# Substitutions in a minibinder against a Rahnella YbjP/YqhG family protein

The target is a YbjP/YqhG family protein from Rahnella.

Target sequence: MRRYILAAMMFTCVARAETTPQQQAEIFYRWYIQQVSGLENPLENPKLSGYVEHGTYASLMKAYKVNEIDVDYFTKVQDFDDKDWLQHITAEKVVIDPVCTNVYMSFGLADRKRVAACFVRDKGGWKIRSVTDLP

Starting binder sequence: EEEEEEEEEEEEENLSPEERRRRRRKLRRKLQKKYEAYKKRIEEAKKKAKKSNDEDSLKYFSFDLKWLRRYERAMRELEEEEEAE

Predicted structure:
């Protein structure tokens, strides 16, 4: 335990406000996919508000309340293989534009899914402003 | 020594049989509540779509349908685990 704690402490340091957008994207998507795998709808978990820009969060919660969500906002798919995705979460690259720090994410091995997560600085660190589907 | 080490999974093996059954019942109730909540959300969405004559909005509850199926499957698996004991 004590020797393995050194590795855990390294991950704990990554979770501080000084995490890179790439690291934050991996932290968010691992948490998100873990929630789904554990049969918890992340839209019903208040911790989601800490990962998502305030305006986007409010809009998403409103859409959820009135049944206006067709596909998962963060993964852009109807369904996915939880075990495959949990083993293959990859932040491929970061592209900065005037509005966003975009982190290009891929999920899965055999049937890979890609999205671009737009991160902005919002109270307390990097938060997702939007997610774009990448075919 | 593997037989003696069966007790090393502390969280579940430290629970009495009654506590394990209680945890399973609690989980089953939670899943059932979620299932019924999503079923109600879907039924209400269908009513709104028909009342407003907006058939395109019916596609939107597909997100809730996926969750409904997840909860149903999980409850089925929990029943199977209980029967195997």
């Amino acid at each position: 335990m004590r020797r393995y704690i050194l590795a855990a402490m390294m991950f704990t340091c990554v979770a501080r406000a000084e995490t890179t957008p790439q690291q934050q994207a991996e932290i968010f998507y691992r948490w998100y996919i873990q929630q789904v795998s554990g049969l918890e709808n992340p839209l019903e978990n208040p911790k989601l508000s800490g990962y998502v820009e305030h305006g986007t969060y409010a809009s998403l919660m409103k859409a959820y309340k009135v049944n206006e969500i067709d596909v998962d906002y963060f993964t852009k798919v109807q369904d996915f293989d939880d075990k495959d995705w949990l083993q293959h979460i990859t932040a491929e690259k970061v592209v900065i534009d005037p509005v966003c720090t975009n982190v290009y994410m891929s999920f899965g091995l055999a049937d890979r899914k890609r999205v671009a997560a737009c991160f902005v600085r919002d109270k307390g660190g990097w938060k997702i402003r939007s997610v774009t589907d990448l075919p | 020594e593997e037989e003696e080490e069966e007790e090393e999974e502390e969280e579940e093996e430290n629970l009495s049989p009654e506590e394990r059954r209680r945890r399973r019942r609690k989980l089953r109730r939670k899943l059932q509540k979620k299932y019924e909540a999503y079923k109600k959300r879907i039924e209400e969405a269908k009513k709104k779509a028909k009342k407003s004559n907006d058939e395109d909005s019916l596609k939107y509850f597909s997100f809730d349908l996926k969750w409904l199926r997840r909860y149903e499957r999980a409850m089925r698996e929990l029943e199977e685990e209980e029967e195997a004991e």

All structures and outcomes here are computed, with each verdict resting on the score of a predicted interface and none on an experiment.

## Step 1

The starting binder, the first baseline, takes four substitutions: Lys30 to Arg, Leu31 to Tyr, Tyr60 to Pro and Arg70 to Phe. In helix 2, Lys30 forms a salt bridge with target Glu40 and Leu31 grazes target Leu39. Loop residue Tyr60 rests on target Glu68, while Arg70 in helix 3 contacts target Leu39 and Asp79.

The score is essentially unchanged, and the baseline stays. Arg30 and Pro60 keep the old partners, Tyr31 and Phe70 lie against target Leu39, and binder Phe61 reaches target Asn67. The added packing may offset the lost salt bridge to target Asp79.

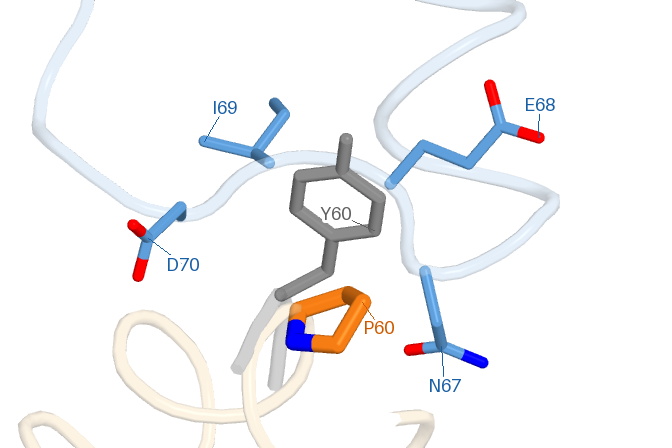
Tyr60 to Pro near target Asn67, Glu68, Ile69 and Asp70, with the old side chain gray, the new one orange and target residues blue. Each close-up shows one of several predicted models, with close polar atoms joined by dashes; the text goes by what most predictions agree on, which may be fewer bonds.

## Step 2

Binder Leu31 to Val shortens a side chain that only brushes target Leu39. The variant scores about level with the baseline and is not kept. Val31 makes the same marginal contact, which suggests that little depends on it.

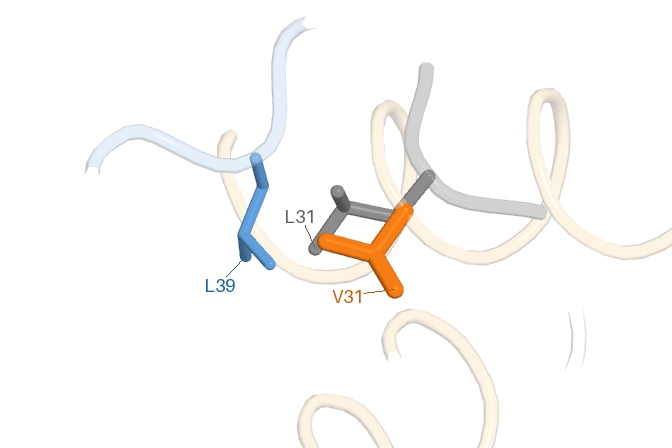
Leu31 to Val beside target Leu39.

## Step 3

Binder Phe63 to Tyr adds a hydroxyl to a ring in helix 3. Phe63 sits among target Leu43, Tyr64, Ile69 and Asp72, and shares a backbone hydrogen bond with target Asp70.

This design is superior by the score and becomes the baseline. Tyr63 retains the packing and hydrogen-bonds to target Asn41, though the backbone bond drops out. Binder Lys48 also gains a hydrogen bond to the backbone of target Val66. The site appears to suit an aromatic ring whose polar tip can reach a partner beside the hydrophobic patch.

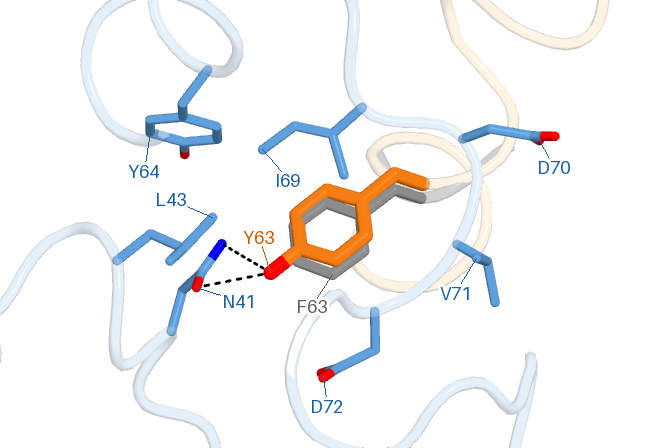
Phe63 to Tyr among target Asn41, Leu43, Tyr64, Ile69 and Asp72.

## Step 4

The binder substitutions are Arg41 to Ser, Tyr60 to Phe, Tyr63 to Asp and Lys66 to Gln. Arg41, in helix 2, lies along target Tyr64 and hydrogen-bonds to its backbone. Tyr60 touches target Glu68, Tyr63 fills the pocket by target Leu43, and Lys66 leans on target Gln78.

By the score the variant is far inferior, and it is dropped. No reliable placement of the binder emerges, so its contacts are unknown. A small charged group in place of the pocket ring is a plausible cause, but the four effects cannot be separated.

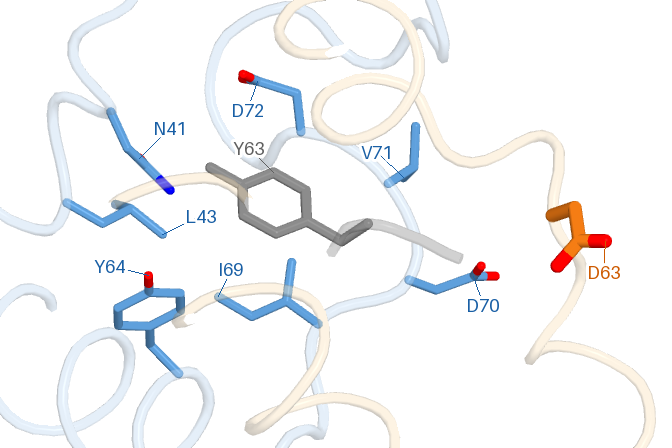
Tyr63 to Asp, laid onto the baseline pose, with target Asn41, Leu43, Tyr64 and Ile69.

## Step 5

Binder Arg41 to Lys keeps the positive charge on the residue that packs against target Tyr64 and bonds to its backbone.

The result is inferior by the score, so Arg41 stays. Lys41 only skims target Tyr64 and Asn67. Despite some new packing elsewhere, binder Lys48 and Asp64 lose their hydrogen bonds to target Val66 and Asn67. Charge alone seems insufficient here: the flat guanidinium group of arginine can pack and donate hydrogen bonds in ways that the lysine amine cannot.

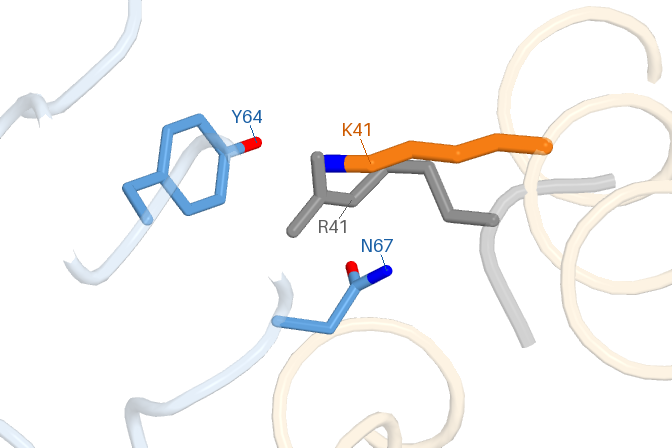
Arg41 to Lys next to target Tyr64 and Asn67.

## Step 6

This step combines binder Lys48 to Leu, Ser62 to His, Tyr63 to Arg and Tyr71 to Lys. The old residues hydrogen-bond to target Val66, Asp70, Asn41 and Leu39, respectively, and both tyrosines also supply packing.

The combination proves far inferior by the score and is discarded. The prediction cannot settle on a bound arrangement. Burying a charge at position 63 may be costly, although any of the other substitutions could contribute.

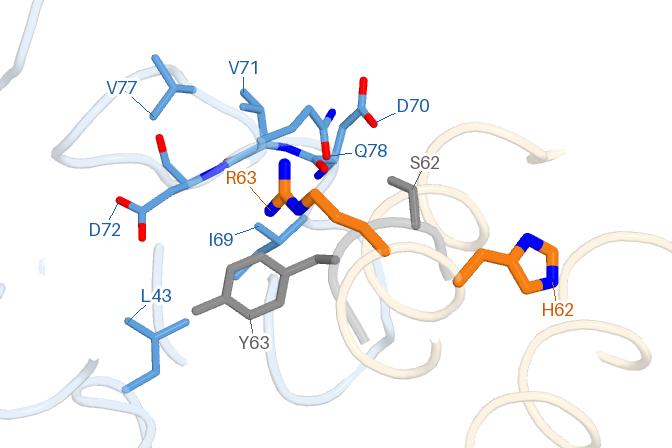
Tyr63 to Arg and Ser62 to His, laid onto the baseline pose, with target Leu43, Ile69, Asp70, Asp72 and Gln78.

## Step 7

Binder Tyr71 to His alters a helix 3 residue that covers target Leu39 and hydrogen-bonds to its backbone.

The score hardly moves, and the baseline stands. His71 has little contact with target Leu39, and binder Tyr38 and Asp64 lose hydrogen bonds. Gains elsewhere may compensate, including a salt bridge from binder Lys66 to target Asp72 and a hydrogen bond from binder Arg41 to target Asn67.

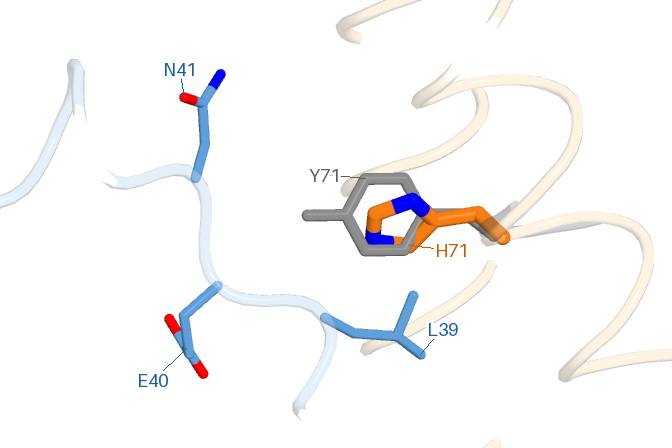
Tyr71 to His near target Leu39, Glu40 and Asn41.

## Step 8

Binder Lys30 to Arg now comes alone, at the salt bridge with target Glu40. The two designs are comparable by the score, and Lys30 remains. Arg30 holds no persistent target contact, so this salt bridge is probably dispensable.

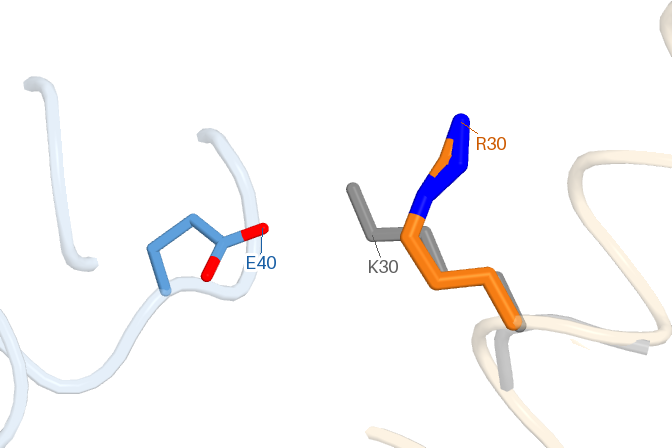
Lys30 to Arg with target Glu40.

## Step 9

The binder receives Lys34 to Glu, Tyr38 to Leu, Ala45 to Leu and Asp64 to Asn. In helix 2, Lys34 pairs with target Glu40, Tyr38 hydrogen-bonds to target Asn41, Glu44 and Tyr64, and Ala45 touches target Asn67. Asp64 bonds to that same asparagine from helix 3.

Far inferior by the score, this variant is set aside. Glu34 puts a negative charge near target Glu40, Leu38 makes no lasting contact, and Asn64 only grazes target Asn67, which Leu45 still meets. Binder Tyr63 also loses part of its packing. Charge repulsion and the missing Tyr38 hydrogen bonds are both likely contributors.

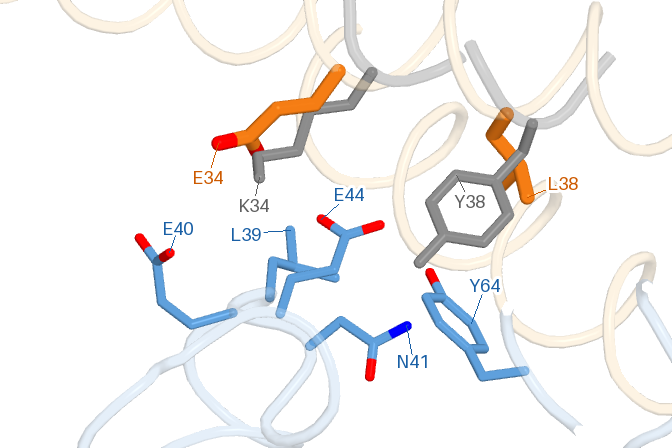
Lys34 to Glu and Tyr38 to Leu with target Leu39, Glu40, Asn41, Glu44 and Tyr64.

## Step 10

Binder Asp64 to Gln lengthens and neutralizes a side chain that hydrogen-bonds to target Asn67.

The score marks the substitution as inferior, and it is not carried forward. Gln64 keeps the bond, but binder Ala45 leaves target Asn67, and binder Lys48 and Ser62 lose their bonds to the target backbone. The longer side chain may hold its partner at the cost of displacing nearby contacts.

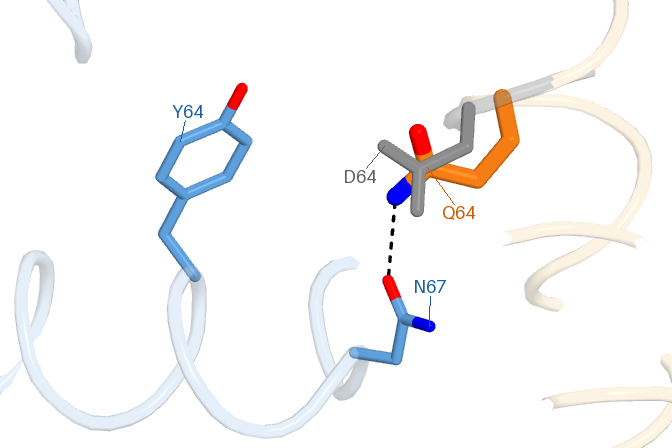
Asp64 to Gln beside target Tyr64 and Asn67.

## Step 11

Binder Lys30 to Leu, Arg41 to Lys, Tyr63 to Glu and Ala74 to Leu enter together. Lys30 pairs with target Glu40, Arg41 holds target Tyr64, Tyr63 occupies its pocket, and Ala74 lies at the fringe of target Leu39.

The design is far inferior by the score, leaving the baseline in place. Its position on the target is too uncertain to assign contacts. Lys41 is already unfavorable alone, and a carboxylate in the pocket near target Asp72 probably adds to the damage.

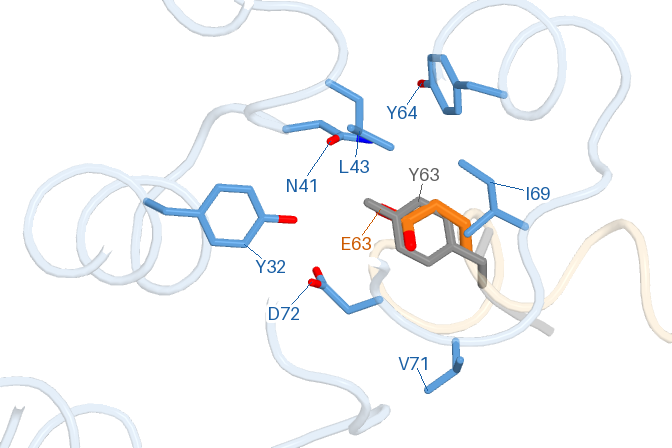
Tyr63 to Glu among target Tyr32, Asn41, Leu43, Tyr64, Ile69 and Asp72.

## Step 12

Here the binder carries Lys34 to Glu, Tyr38 to Ile, Arg41 to Tyr and Tyr63 to Lys. Lys34 forms a salt bridge with target Glu40, while the other three old residues all contact target Tyr64.

This set is far inferior by the score and is rejected. No trustworthy complex is predicted. Removing so much of the cluster around target Tyr64 likely leaves too little to orient the binder.

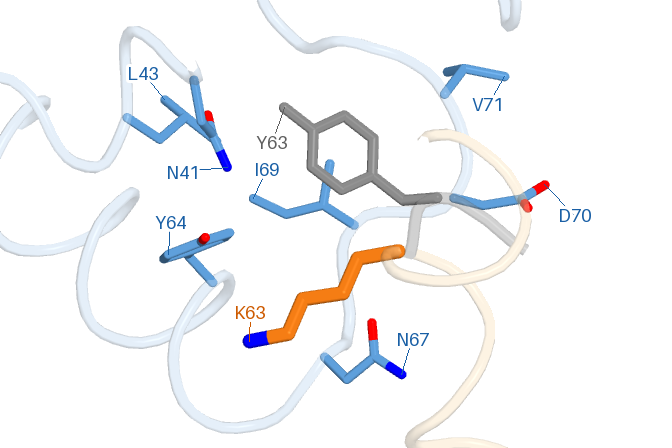
Tyr63 to Lys with target Asn41, Leu43, Tyr64 and Ile69.

## Step 13

The binder substitutions are Ala37 to Ile, Ser62 to Gly, Lys66 to Gly and Tyr71 to Phe. Ala37, in helix 2, has no stable target contact. In helix 3, Ser62 hydrogen-bonds to target Asp70, Lys66 rests on target Gln78, and Tyr71 engages target Leu39.

The variant is superior by the score, and all four substitutions pass into the baseline. The Gly62 backbone now hydrogen-bonds to target Gln78. Gly66 and Phe71 touch the target only lightly, and Ile37 still lacks a steady contact. Binder Lys34, Arg41 and Lys48 gain contacts with target Leu39, Asn67 and Glu68, respectively, while binder Asp64 loses its bond to target Asn67. Glycine usually destabilizes helices, but here the reduced bulk may let helix 3 sit closer to the target. No single substitution can be credited.

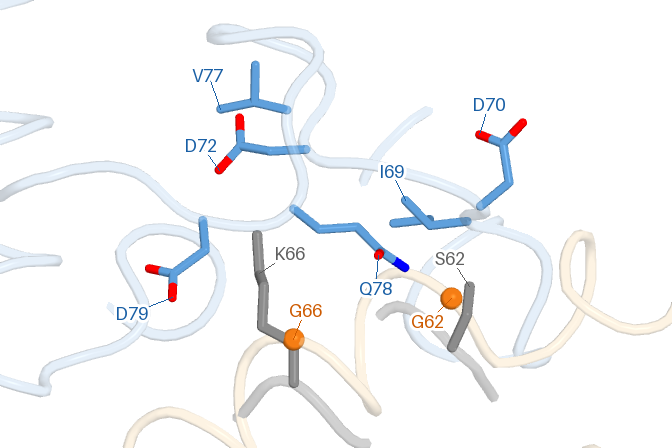
Ser62 to Gly and Lys66 to Gly near target Asp70, Asp72, Gln78 and Asp79.

## Step 14

Four basic binder residues change: Lys34 to Glu, Arg41 to Leu, Lys48 to Leu and Lys59 to Ile. Lys34 and Lys48 form salt bridges with target Glu40 and Glu68, and Arg41 bonds to target Tyr64 and Asn67. Loop residue Lys59 skims the target stretch from Asn67 to Asp70.

Against the new baseline this design is far inferior by the score, and it is dropped. Glu34, Leu41 and Leu48 all disengage, Ile59 just reaches target Asp70, and binder Tyr38 loses bonds. New hydrogen bonds from binder Asp64 and Arg69 evidently do not compensate. The acidic target surface seems to favor a basic face on helix 2.

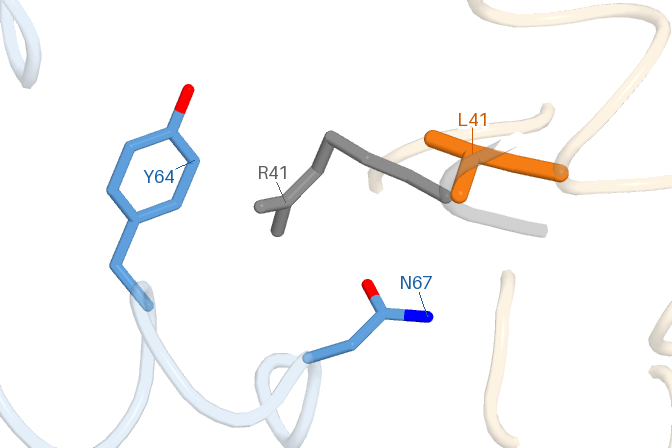
Arg41 to Leu beside target Tyr64 and Asn67.

## Step 15

This step brings binder Ala45 to Leu, Leu58 to Val, Tyr60 to Glu and Tyr63 to Phe. Ala45 touches target Asn67, Leu58 brushes target Ile69 and Asp70, and Tyr60 lies on target Glu68. Tyr63 fills the pocket and bonds to target Asn41.

The outcome is far inferior by the score, so the baseline holds. Leu45 and Phe63 still pack, but the bond to target Asn41 is gone and Val58 and Glu60 lose contact. Binder Arg41 trades its earlier interactions for a salt bridge to target Glu44 and a different bond to target Tyr64. Loss of the hydroxyl probably matters, as step 3 suggests, and Glu60 may be repelled by target Glu68.

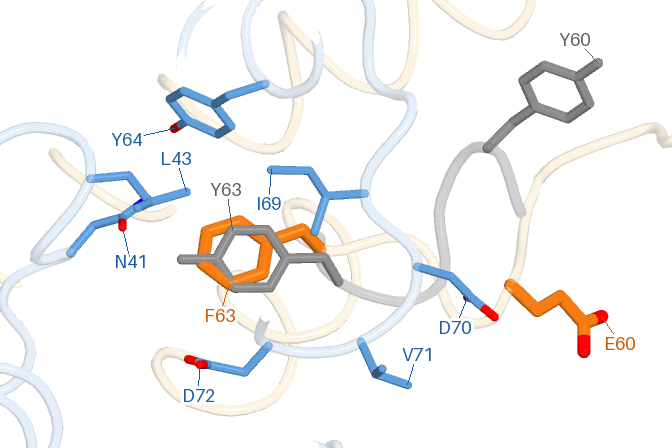
Tyr63 to Phe and Tyr60 to Glu with target Asn41, Leu43, Tyr64, Ile69 and Asp70.

## Step 16

Binder Glu3 to Ser changes a helix 1 residue with no regular target contact. The score shows no real difference, and the baseline is retained. Ser3 does not engage the target either, as expected for a position outside the interface.

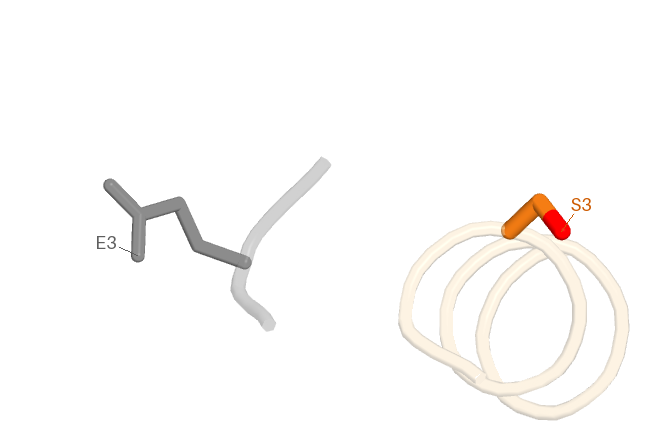
Glu3 to Ser, with the old binder laid onto the new pose and no target residue close enough to draw.

## The best design and what the target favors

The best design is the step 13 baseline, which is far superior to the start by the score and has a confidently predicted interface. It carries Ala37 to Ile, Ser62 to Gly, Phe63 to Tyr, Lys66 to Gly and Tyr71 to Phe.

Final binder sequence: EEEEEEEEEEEEENLSPEERRRRRRKLRRKLQKKYEIYKKRIEEAKKKAKKSNDEDSLKYFGYDLGWLRRFERAMRELEEEEEAE

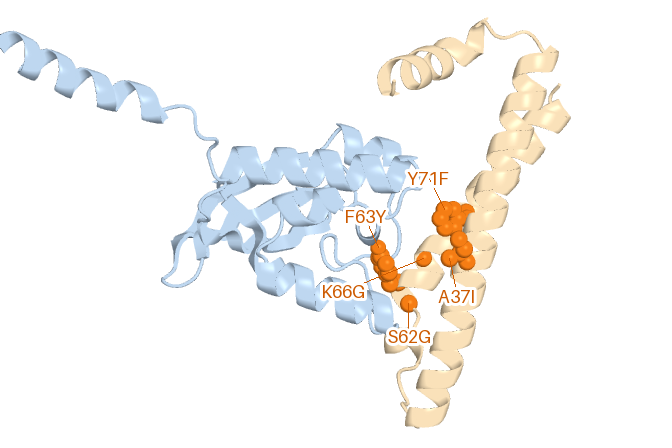
The whole final complex, with the target pale blue, the binder pale orange and side chains that differ from the start as orange spheres.

The predictions favor tyrosine at binder position 63, with its ring against target Leu43, Tyr64 and Ile69 and a hydrogen bond to target Asn41. They also prefer arginine to lysine at binder position 41, and aspartate to glutamine at 64. Binder Tyr38 supplies hydrogen bonds to target Asn41, Glu44 and Tyr64. Binder Trp67, never varied, covers target Val36 and the stretch from Leu39 to Pro42.

Around this aromatic core, the modelled interface matches basic side chains to target acids: binder Lys34 with Glu40, Lys48 with Glu68, Arg70 with Asp79 and Asp82, and Arg73 with Asp79. Glycine appears to fit at binder positions 62 and 66, though the evidence comes from a combined change. Binder positions 3, 30, 31 and 71 tolerate the single substitutions tried.

The predictions argue against a charge of either sign at binder position 63, acidic residues at 34 or 60, aliphatic replacements for Tyr38, and stripping the basic face of helix 2. Each of these appears only alongside other substitutions, so its individual cost remains an inference.